The nanobody in this story covers a patch of competence protein ComE, from an unclassified Limnohabitans, made up of a short acidic helix, the loops around it and a glutamine from a later helix. Every structure and binding effect here is a prediction, drawn from evaluating computer-built interfaces rather than from measurement.

The target sequence, possibly a single domain of the protein: MLKKITAALLAFGFAGLTWAQHIDLNKATEVELDALKGVGPVLSKAVMDERKKAPFKDWEDATSRVKGLGPQKASSLSEQGVRVQGSAYNAKVANPKPAPAKN

The starting nanobody: QVQLQESGGGLVQAGGSLRLSCAASGSVSGFYYMGWYRQAPGKEREQVAGILGGRHTTYADSVKGRFTISRDNDTVYLQMNSLKPEDTAVYYCAATALAGSLENLRPDYWGQGTQVTVSS

Co-folded model of the target and the binder:
């Protein structure tokens, strides 16, 4: 018998109650950004520098202004819990047509 | 179905050392945050140490200079040196998979706890 189940079962909305915190690109500290997979000091500083000029309006704004923040990186960060103005990255809306090959 | 499992607890004399380990099992990898917490009888659970990503560490004032958190992928360690009787508690490993605000950080996953007892 699992004696500790009672406390866990009292949180009954387990699947519907998410503790998953989201960080917003407009509010995250440099430390919080630097801890993300695929974000090193160069990218985190680039985010902070561009944010200083103006808050990001959406993911399209962020990806266009921040060097090193392309569609694949944006998708990865959104999967890790990063938002812009509360919205997750949607590759269909932000980049609805495949970009022509440049190489 | 992530599970965290602590090991390395036990009975030790004051001034001694212990090393706690916590390994994750399941399909999740790359936790955003891992940390150690402790709870003595009749007291609130408190953060002892935390590591954000793979490099940013924090410590409770009461353990600073004596405890060291470190991490290797999904395994987190706590090296506890110069142990005192007041370090006696159940120690819990905890982790957060998704990024979140440090002010509101609440671990998604908790271990079962391992007893650390420091005798005088």
């Amino acid at each position: 018998m699992l004696k500790k189940i009672t406390a866990a079962l009292l949180a009954f909305g387990f699947a519907g109650l998410t503790w998953a915190q989201h960080i917003d690109l407009n509010k995250a500290t440099e430390v919080e950004l630097d801890a993300l997979k695929g974000v090193g000091p160069v990218l985190s500083k680039a985010v902070m520098d561009e944010r200083k000029k103006a808050p990001f309006k959406d993911w399209e704004d962020a990806t266009s202004r921040v060097k090193g923040l392309g569609p694949q990186k944006a998708s990865s960060l959104s999967e890790q819990g990063v938002r812009v103005q509360g919205s997750a990255y949607n590759a269909k809306v932000a980049n609805p047509k495949p970009a022509p090959a440049k190489n | 179905q992530v599970q965290l499992q602590e090991s390395g607890g036990g009975l030790v004399q004051a001034g001694g050392s212990l090393r706690l380990s916590c390994a994750a099992s399941g399909s999740v990898s790359g936790f955003y945050y891992m940390g150690w917490y402790r709870q003595a009888p009749g007291k609130e659970r408190e953060q002892v140490a935390g590591i954000l990503g793979g490099r940013h560490t924090t410590y409770a004032d009461s353990v600073k200079g004596r405890f060291t958190i470190s991490r290797d992928n999904d395994t987190v360690y706590l090296q506890m040196n110069s142990l005192k009787p007041e370090d006696t508690a159940v120690y819990y490993c905890a982790a957060t998979a998704l990024a979140g605000s440090l002010e509101n950080l609440r671990p998604d996953y908790w271990g079962q706890g391992t007893q650390v007892t420091v005798s005088s």

Numbering runs sequentially along each chain, not by an antibody scheme. At the start, the binder's CDR1 and CDR2 loops meet the target from Val31 to Leu36, while CDR3 reaches target Ile23, Glu32 and Gln80. Each candidate makes one swap in the binder and is compared with the working design, the best so far.

## Ser101 to Tyr

With Ser101 to Tyr in CDR3, the modelled interface improves. Serine only grazes target His22, Ile23 and Glu32. In a shifted pose, tyrosine lies against Gln21, Ile23 and Lys27 and hydrogen-bonds to the backbone of Asp24. Its broad ring and polar tip seem to suit this loop, and it joins the working design.

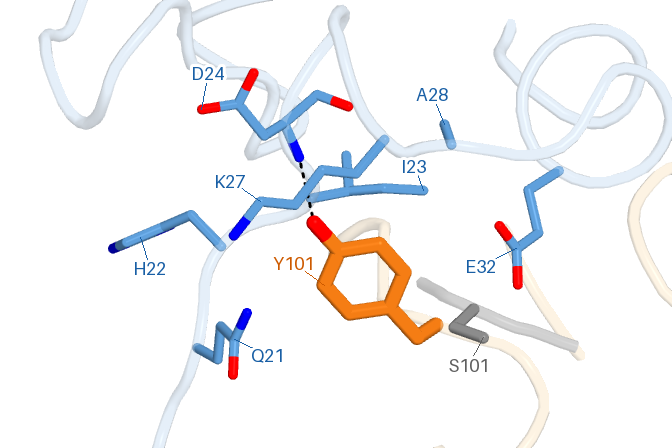
Ser101 to Tyr near Gln21, Ile23, Asp24 and Lys27, with the old side chain gray, the new one orange and target residues blue. The close-ups each come from a single predicted structure, whose polar contacts are dashed; only those that persist from model to model count as bonds in the text.

## Tyr101 to Ile

Tyr101 to Ile is predicted to be harmful. The tyrosine's packing and hydrogen bond give way to faint contact with target His22 and Glu32. The binder moves, and its Leu102 stops resting against Glu32. Being hydrophobic is apparently not enough here.

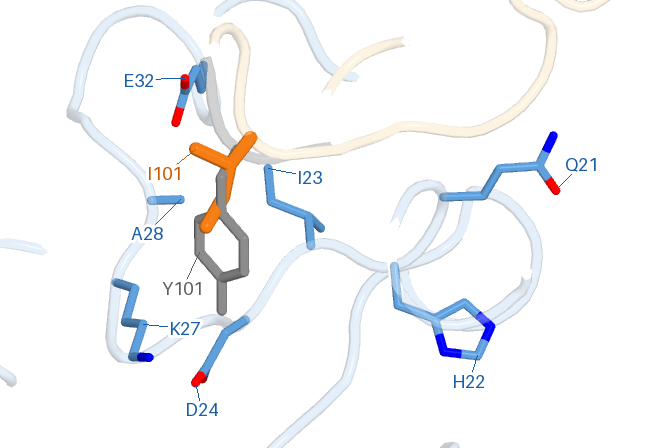
Tyr101 to Ile beside target His22, Ile23, Asp24 and Glu32.

## Tyr101 to Arg

Tyr101 to Arg comes out far behind in the prediction, with no reliable placement of the binder. Arginine has length and can donate hydrogen bonds, but it may be a poor substitute for a ring beside target Ile23 and the positive Lys27. Tyrosine stays.

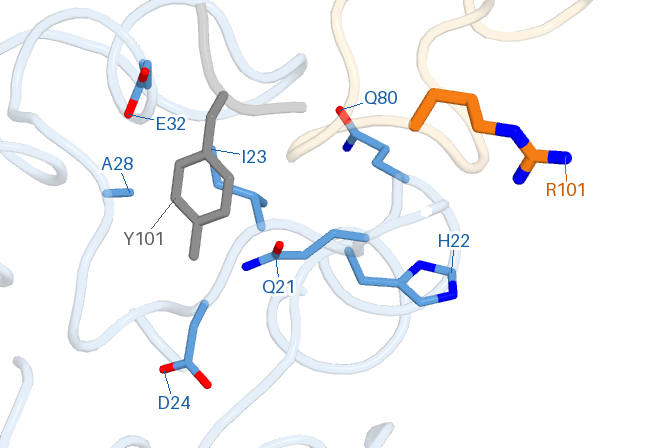
Tyr101 to Arg, laid onto the earlier pose, near target Ile23, Asp24 and Glu32.

## Arg55 to Phe

Arg55 to Phe, in CDR2, is predicted to be severely damaging. Arginine forms a salt bridge with target Asp34, which an uncharged ring cannot do. The candidate finds no dependable pose, suggesting that the charge pair helps anchor this loop.

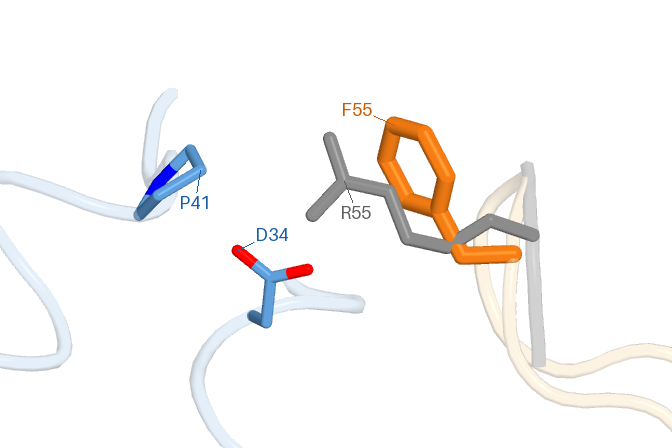
Arg55 to Phe on the earlier pose, with target Asp34 and Pro41.

## Gly100 to Val

Gly100 to Val, in CDR3, is predicted to be helpful and is carried forward. Glycine brushes target Ile23 and Glu32, and after a shift in pose, valine brushes Gln21 and Ile23. Such light contacts don't explain the gain, though valine might steady the loop by limiting its flexibility.

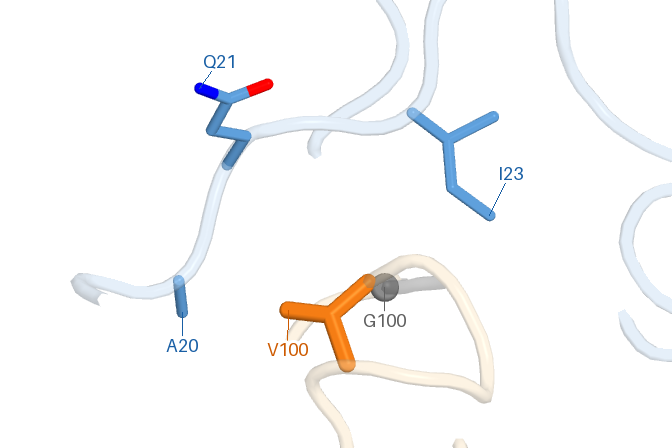
Gly100 to Val next to target Ala20, Gln21 and Ile23.

## Val100 to Asn

After Val100 to Asn, the modelled interface deteriorates sharply, and the binder's position becomes uncertain. Valine's slight contact with the target offers little explanation. A polar amide may favor a different loop shape or sit poorly near target Ile23.

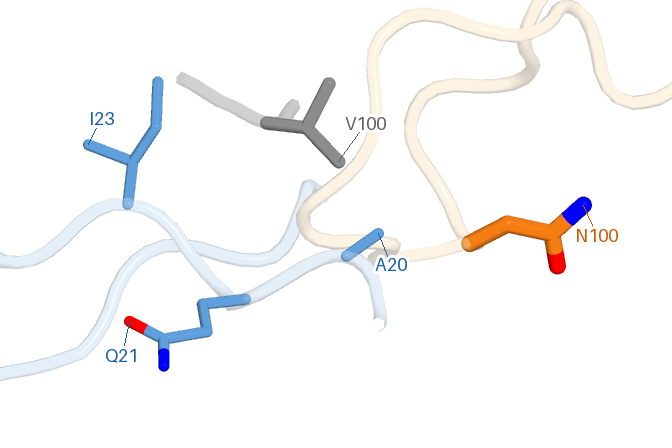
Val100 to Asn, overlaid on the earlier pose beside target Gln21 and Ile23.

## Tyr32 to Arg

Tyr32 to Arg, in CDR1, is predicted to be very harmful. The tyrosine nestles against target Ile23, Ala35 and Leu36 and hydrogen-bonds to the backbone of Glu32. No convincing pose emerges with arginine, plausibly because this nonpolar spot is a costly place for a charge.

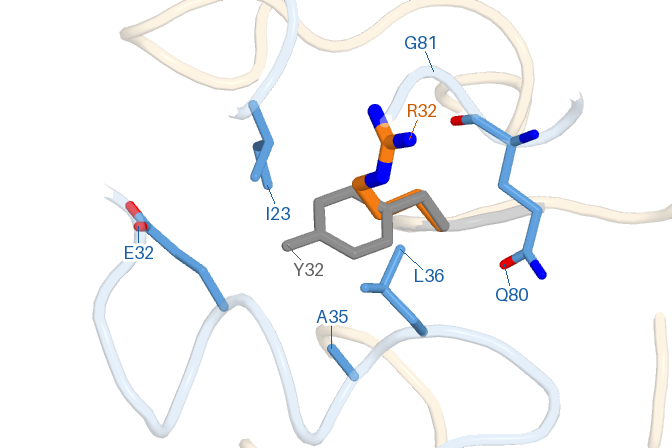
Tyr32 to Arg on the earlier pose, among target Ile23, Glu32, Ala35 and Leu36.

## Gly54 to Arg

Gly54 to Arg, in CDR2, comes out ahead in the prediction. Glycine has no lasting contact with the target, whereas arginine hydrogen-bonds to the backbone of Asp34, Leu36 and Val39. Backbone carbonyls where a helix ends often lack partners, so they probably welcome its donor-rich tip. The working design now carries Arg54, Val100 and Tyr101.

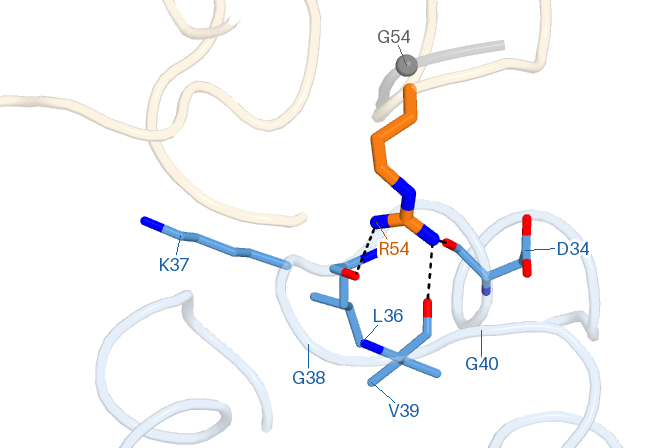
Gly54 to Arg with target Asp34, Leu36 and Val39.

## Leu52 to Val

Leu52 to Val, also in CDR2, is predicted to be highly damaging. Leucine sits against target Ala35, while the shorter valine meets Val31 in an altered pose. Binder Arg54 gains a salt bridge with Asp34, but that does not rescue the candidate. Leucine's reach may be needed to seat the loop.

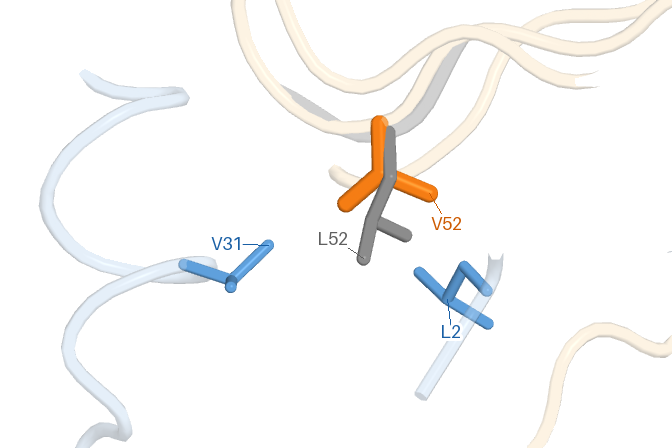
Leu52 to Val near target Leu2 and Val31, with the old binder laid onto the new pose.

## Gly53 to Phe

The modelled interface deteriorates badly with Gly53 to Phe. This CDR2 glycine just skims target Ala35, and phenylalanine leaves the binder without a trustworthy pose. There may be no room for a ring, or the loop may need glycine's backbone freedom.

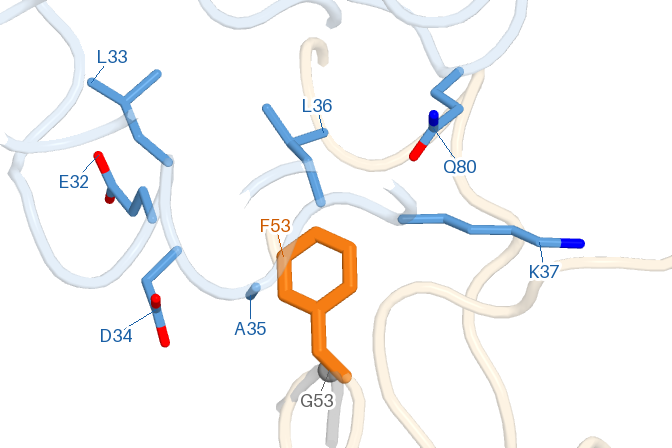
Gly53 to Phe, set on the earlier pose beside target Asp34, Ala35 and Leu36.

## Gly53 to Asn

Gly53 to Asn falls far behind in the prediction. Asparagine presses against target Ala35 and hydrogen-bonds to its backbone, more than glycine does, so the contacts don't account for the loss. Together with phenylalanine, it suggests that a side chain here crowds or strains the loop.

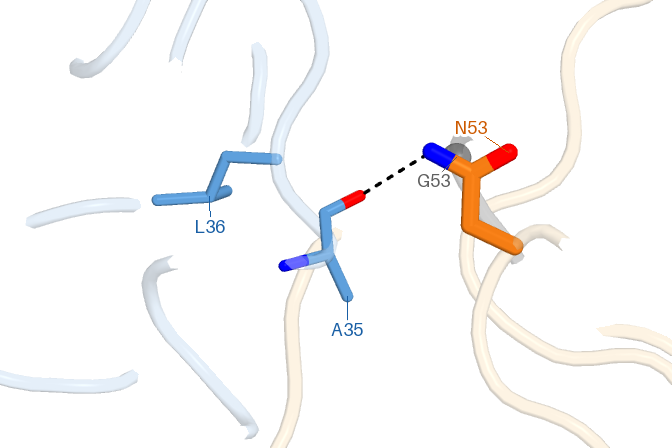
Gly53 to Asn alongside target Ala35 and Leu36.

## Ala99 to Gln

Ala99 to Gln, in CDR3, is predicted to be strongly damaging. Alanine tucks against target Ile23 while its backbone hydrogen-bonds to that of Gln80. With glutamine, the binder cannot be placed with confidence. A bond between backbones needs a close approach, which a longer side chain probably obstructs.

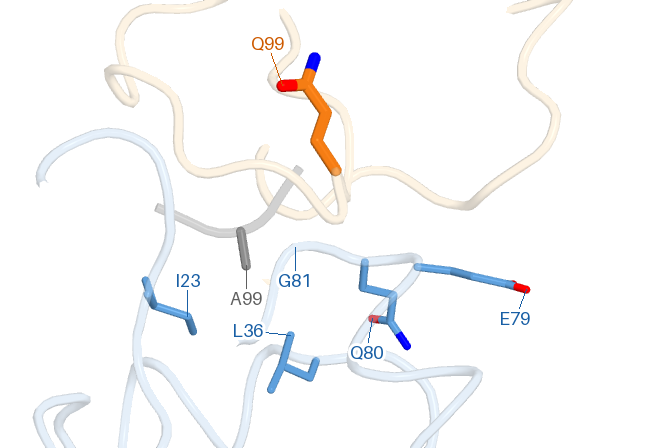
Ala99 to Gln on the earlier pose, near target Ile23, Leu36 and Gln80.

## Val100 to Pro

Val100 to Pro is predicted to be harmful. Like valine, proline only skirts the target, here at Gln21, His22 and Ile23. Binder Leu98 gains contact with target His22 and Gly81, and binder Ala99 adds a backbone hydrogen bond to Ile23. These additions leave the loss unexplained, although proline's rigid ring could strain the loop.

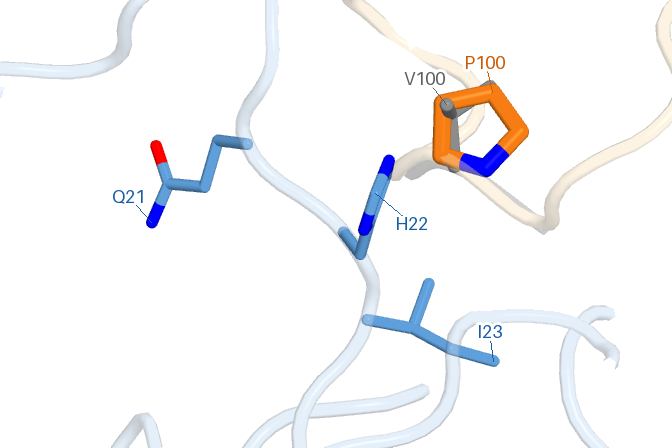
Val100 to Pro by target Gln21, His22 and Ile23.

## Ala99 to Tyr

With Ala99 to Tyr, the modelled interface deteriorates steeply. Tyrosine leans on target Gln80, but alanine's Ile23 contact and backbone bond are gone. As the pose changes, binder Tyr101 picks up target Gln21 and binder Leu98 loses Gln80. The ring seems too large for alanine's niche.

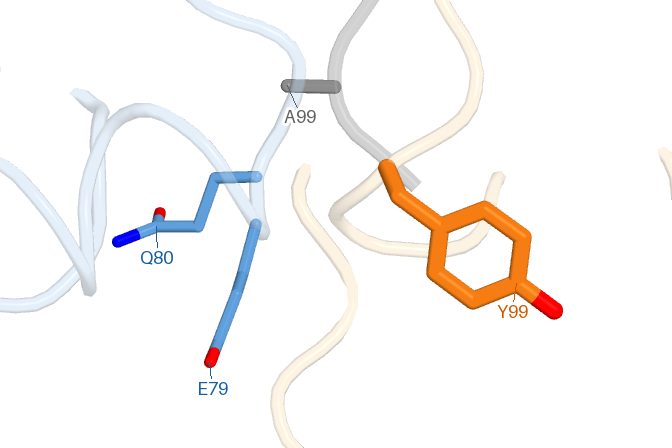
Ala99 to Tyr near target Glu79 and Gln80, with the old binder placed on the new pose.

## Leu52 to Gln

Leu52 to Gln comes out a long way behind in the prediction and yields no credible pose. Glutamine has the length that valine lacks, but offers a polar group where leucine touches target Ala35. The position appears to need both reach and a nonpolar surface.

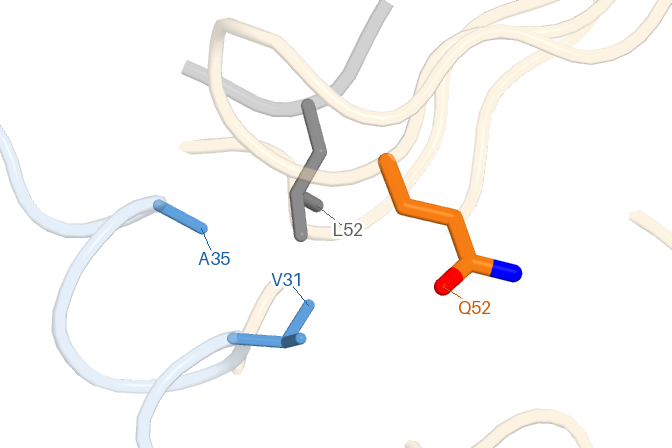
Leu52 to Gln with target Val31 and Ala35.

## Leu98 to Asn

Leu98 to Asn, in CDR3, is predicted to be tolerated, with about the same result as the working design. The pose adjusts, and asparagine rests against target Gln80 as leucine does. That polar partner seems to accept either chemistry. With nothing gained, leucine stays.

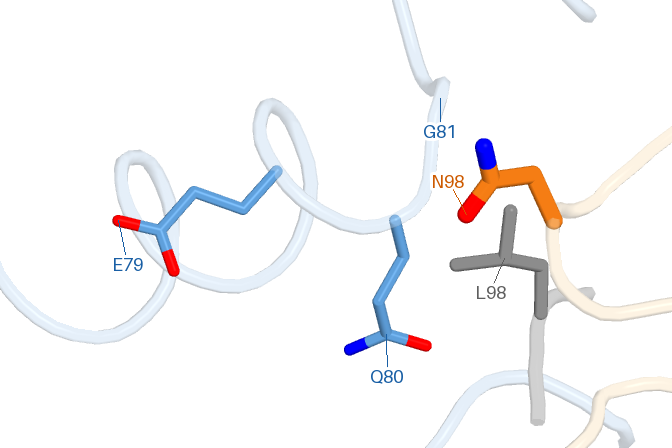
Leu98 to Asn beside target Glu79, Gln80 and Gly81.

## Ala99 to Met

Ala99 to Met is predicted to be very damaging. In place of alanine's close fit with target Ile23 and Gln80, there is no well-defined pose. Polar, aromatic and flexible nonpolar replacements all fare poorly, which points to size as the problem.

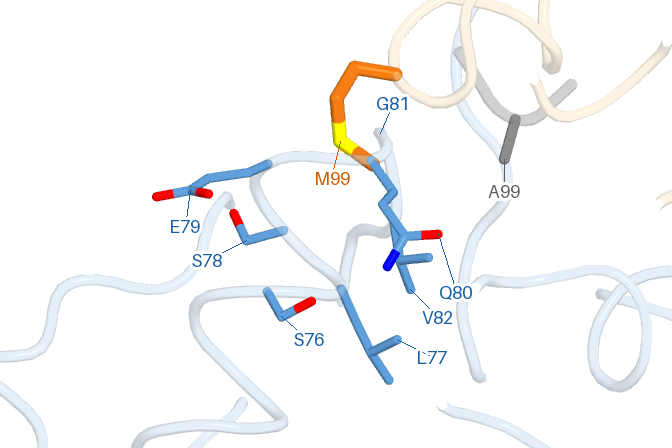
Ala99 to Met, laid onto the earlier pose by target Glu79, Gln80 and Gly81.

## What this target wants

The best design combines Gly54 to Arg, Gly100 to Val and Ser101 to Tyr. It comes out far ahead of the start in the prediction, with a confidently modelled interface.

Its sequence: QVQLQESGGGLVQAGGSLRLSCAASGSVSGFYYMGWYRQAPGKEREQVAGILGRRHTTYADSVKGRFTISRDNDTVYLQMNSLKPEDTAVYYCAATALAVYLENLRPDYWGQGTQVTVSS

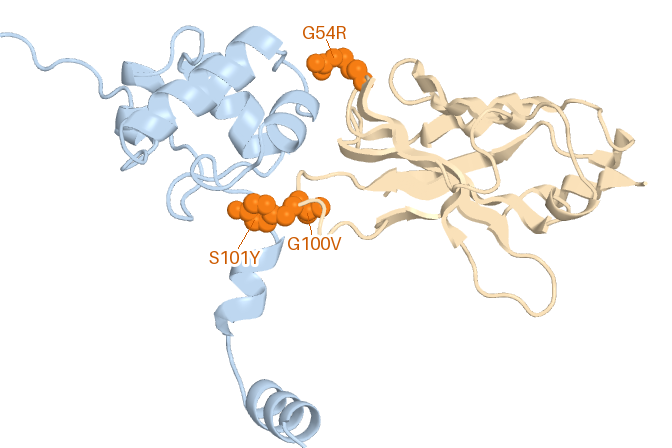
The final complex, with the target pale blue, the binder pale orange and the side chains that differ from the start as orange spheres.

The predictions favor tyrosines at binder positions 32 and 101, each pairing ring contact with a hydrogen bond to the target's backbone. Tyr32 covers target Ala35 and Leu36, and Tyr101 covers Ile23 and Lys27. They also favor arginines at binder positions 54 and 55, one for the backbone just past the helix and the other for the charge of target Asp34. Binder His56 and Leu102 add contacts along that helix but are untested.

Elsewhere in the binder, fit seems to matter most: leucine at 52 against target Ala35, glycine at 53, and alanine at 99 against target Ile23 and Gln80. Valine does best among the residues tried at 100, for unclear reasons, while 98 accepts leucine or asparagine.

The predictions argue against adding bulk at 53 or 99, making 52 shorter or polar, trading either tyrosine for arginine, or giving up the salt bridge at 55. They also caution against trusting new contacts alone, since several candidates gain some and still fall behind.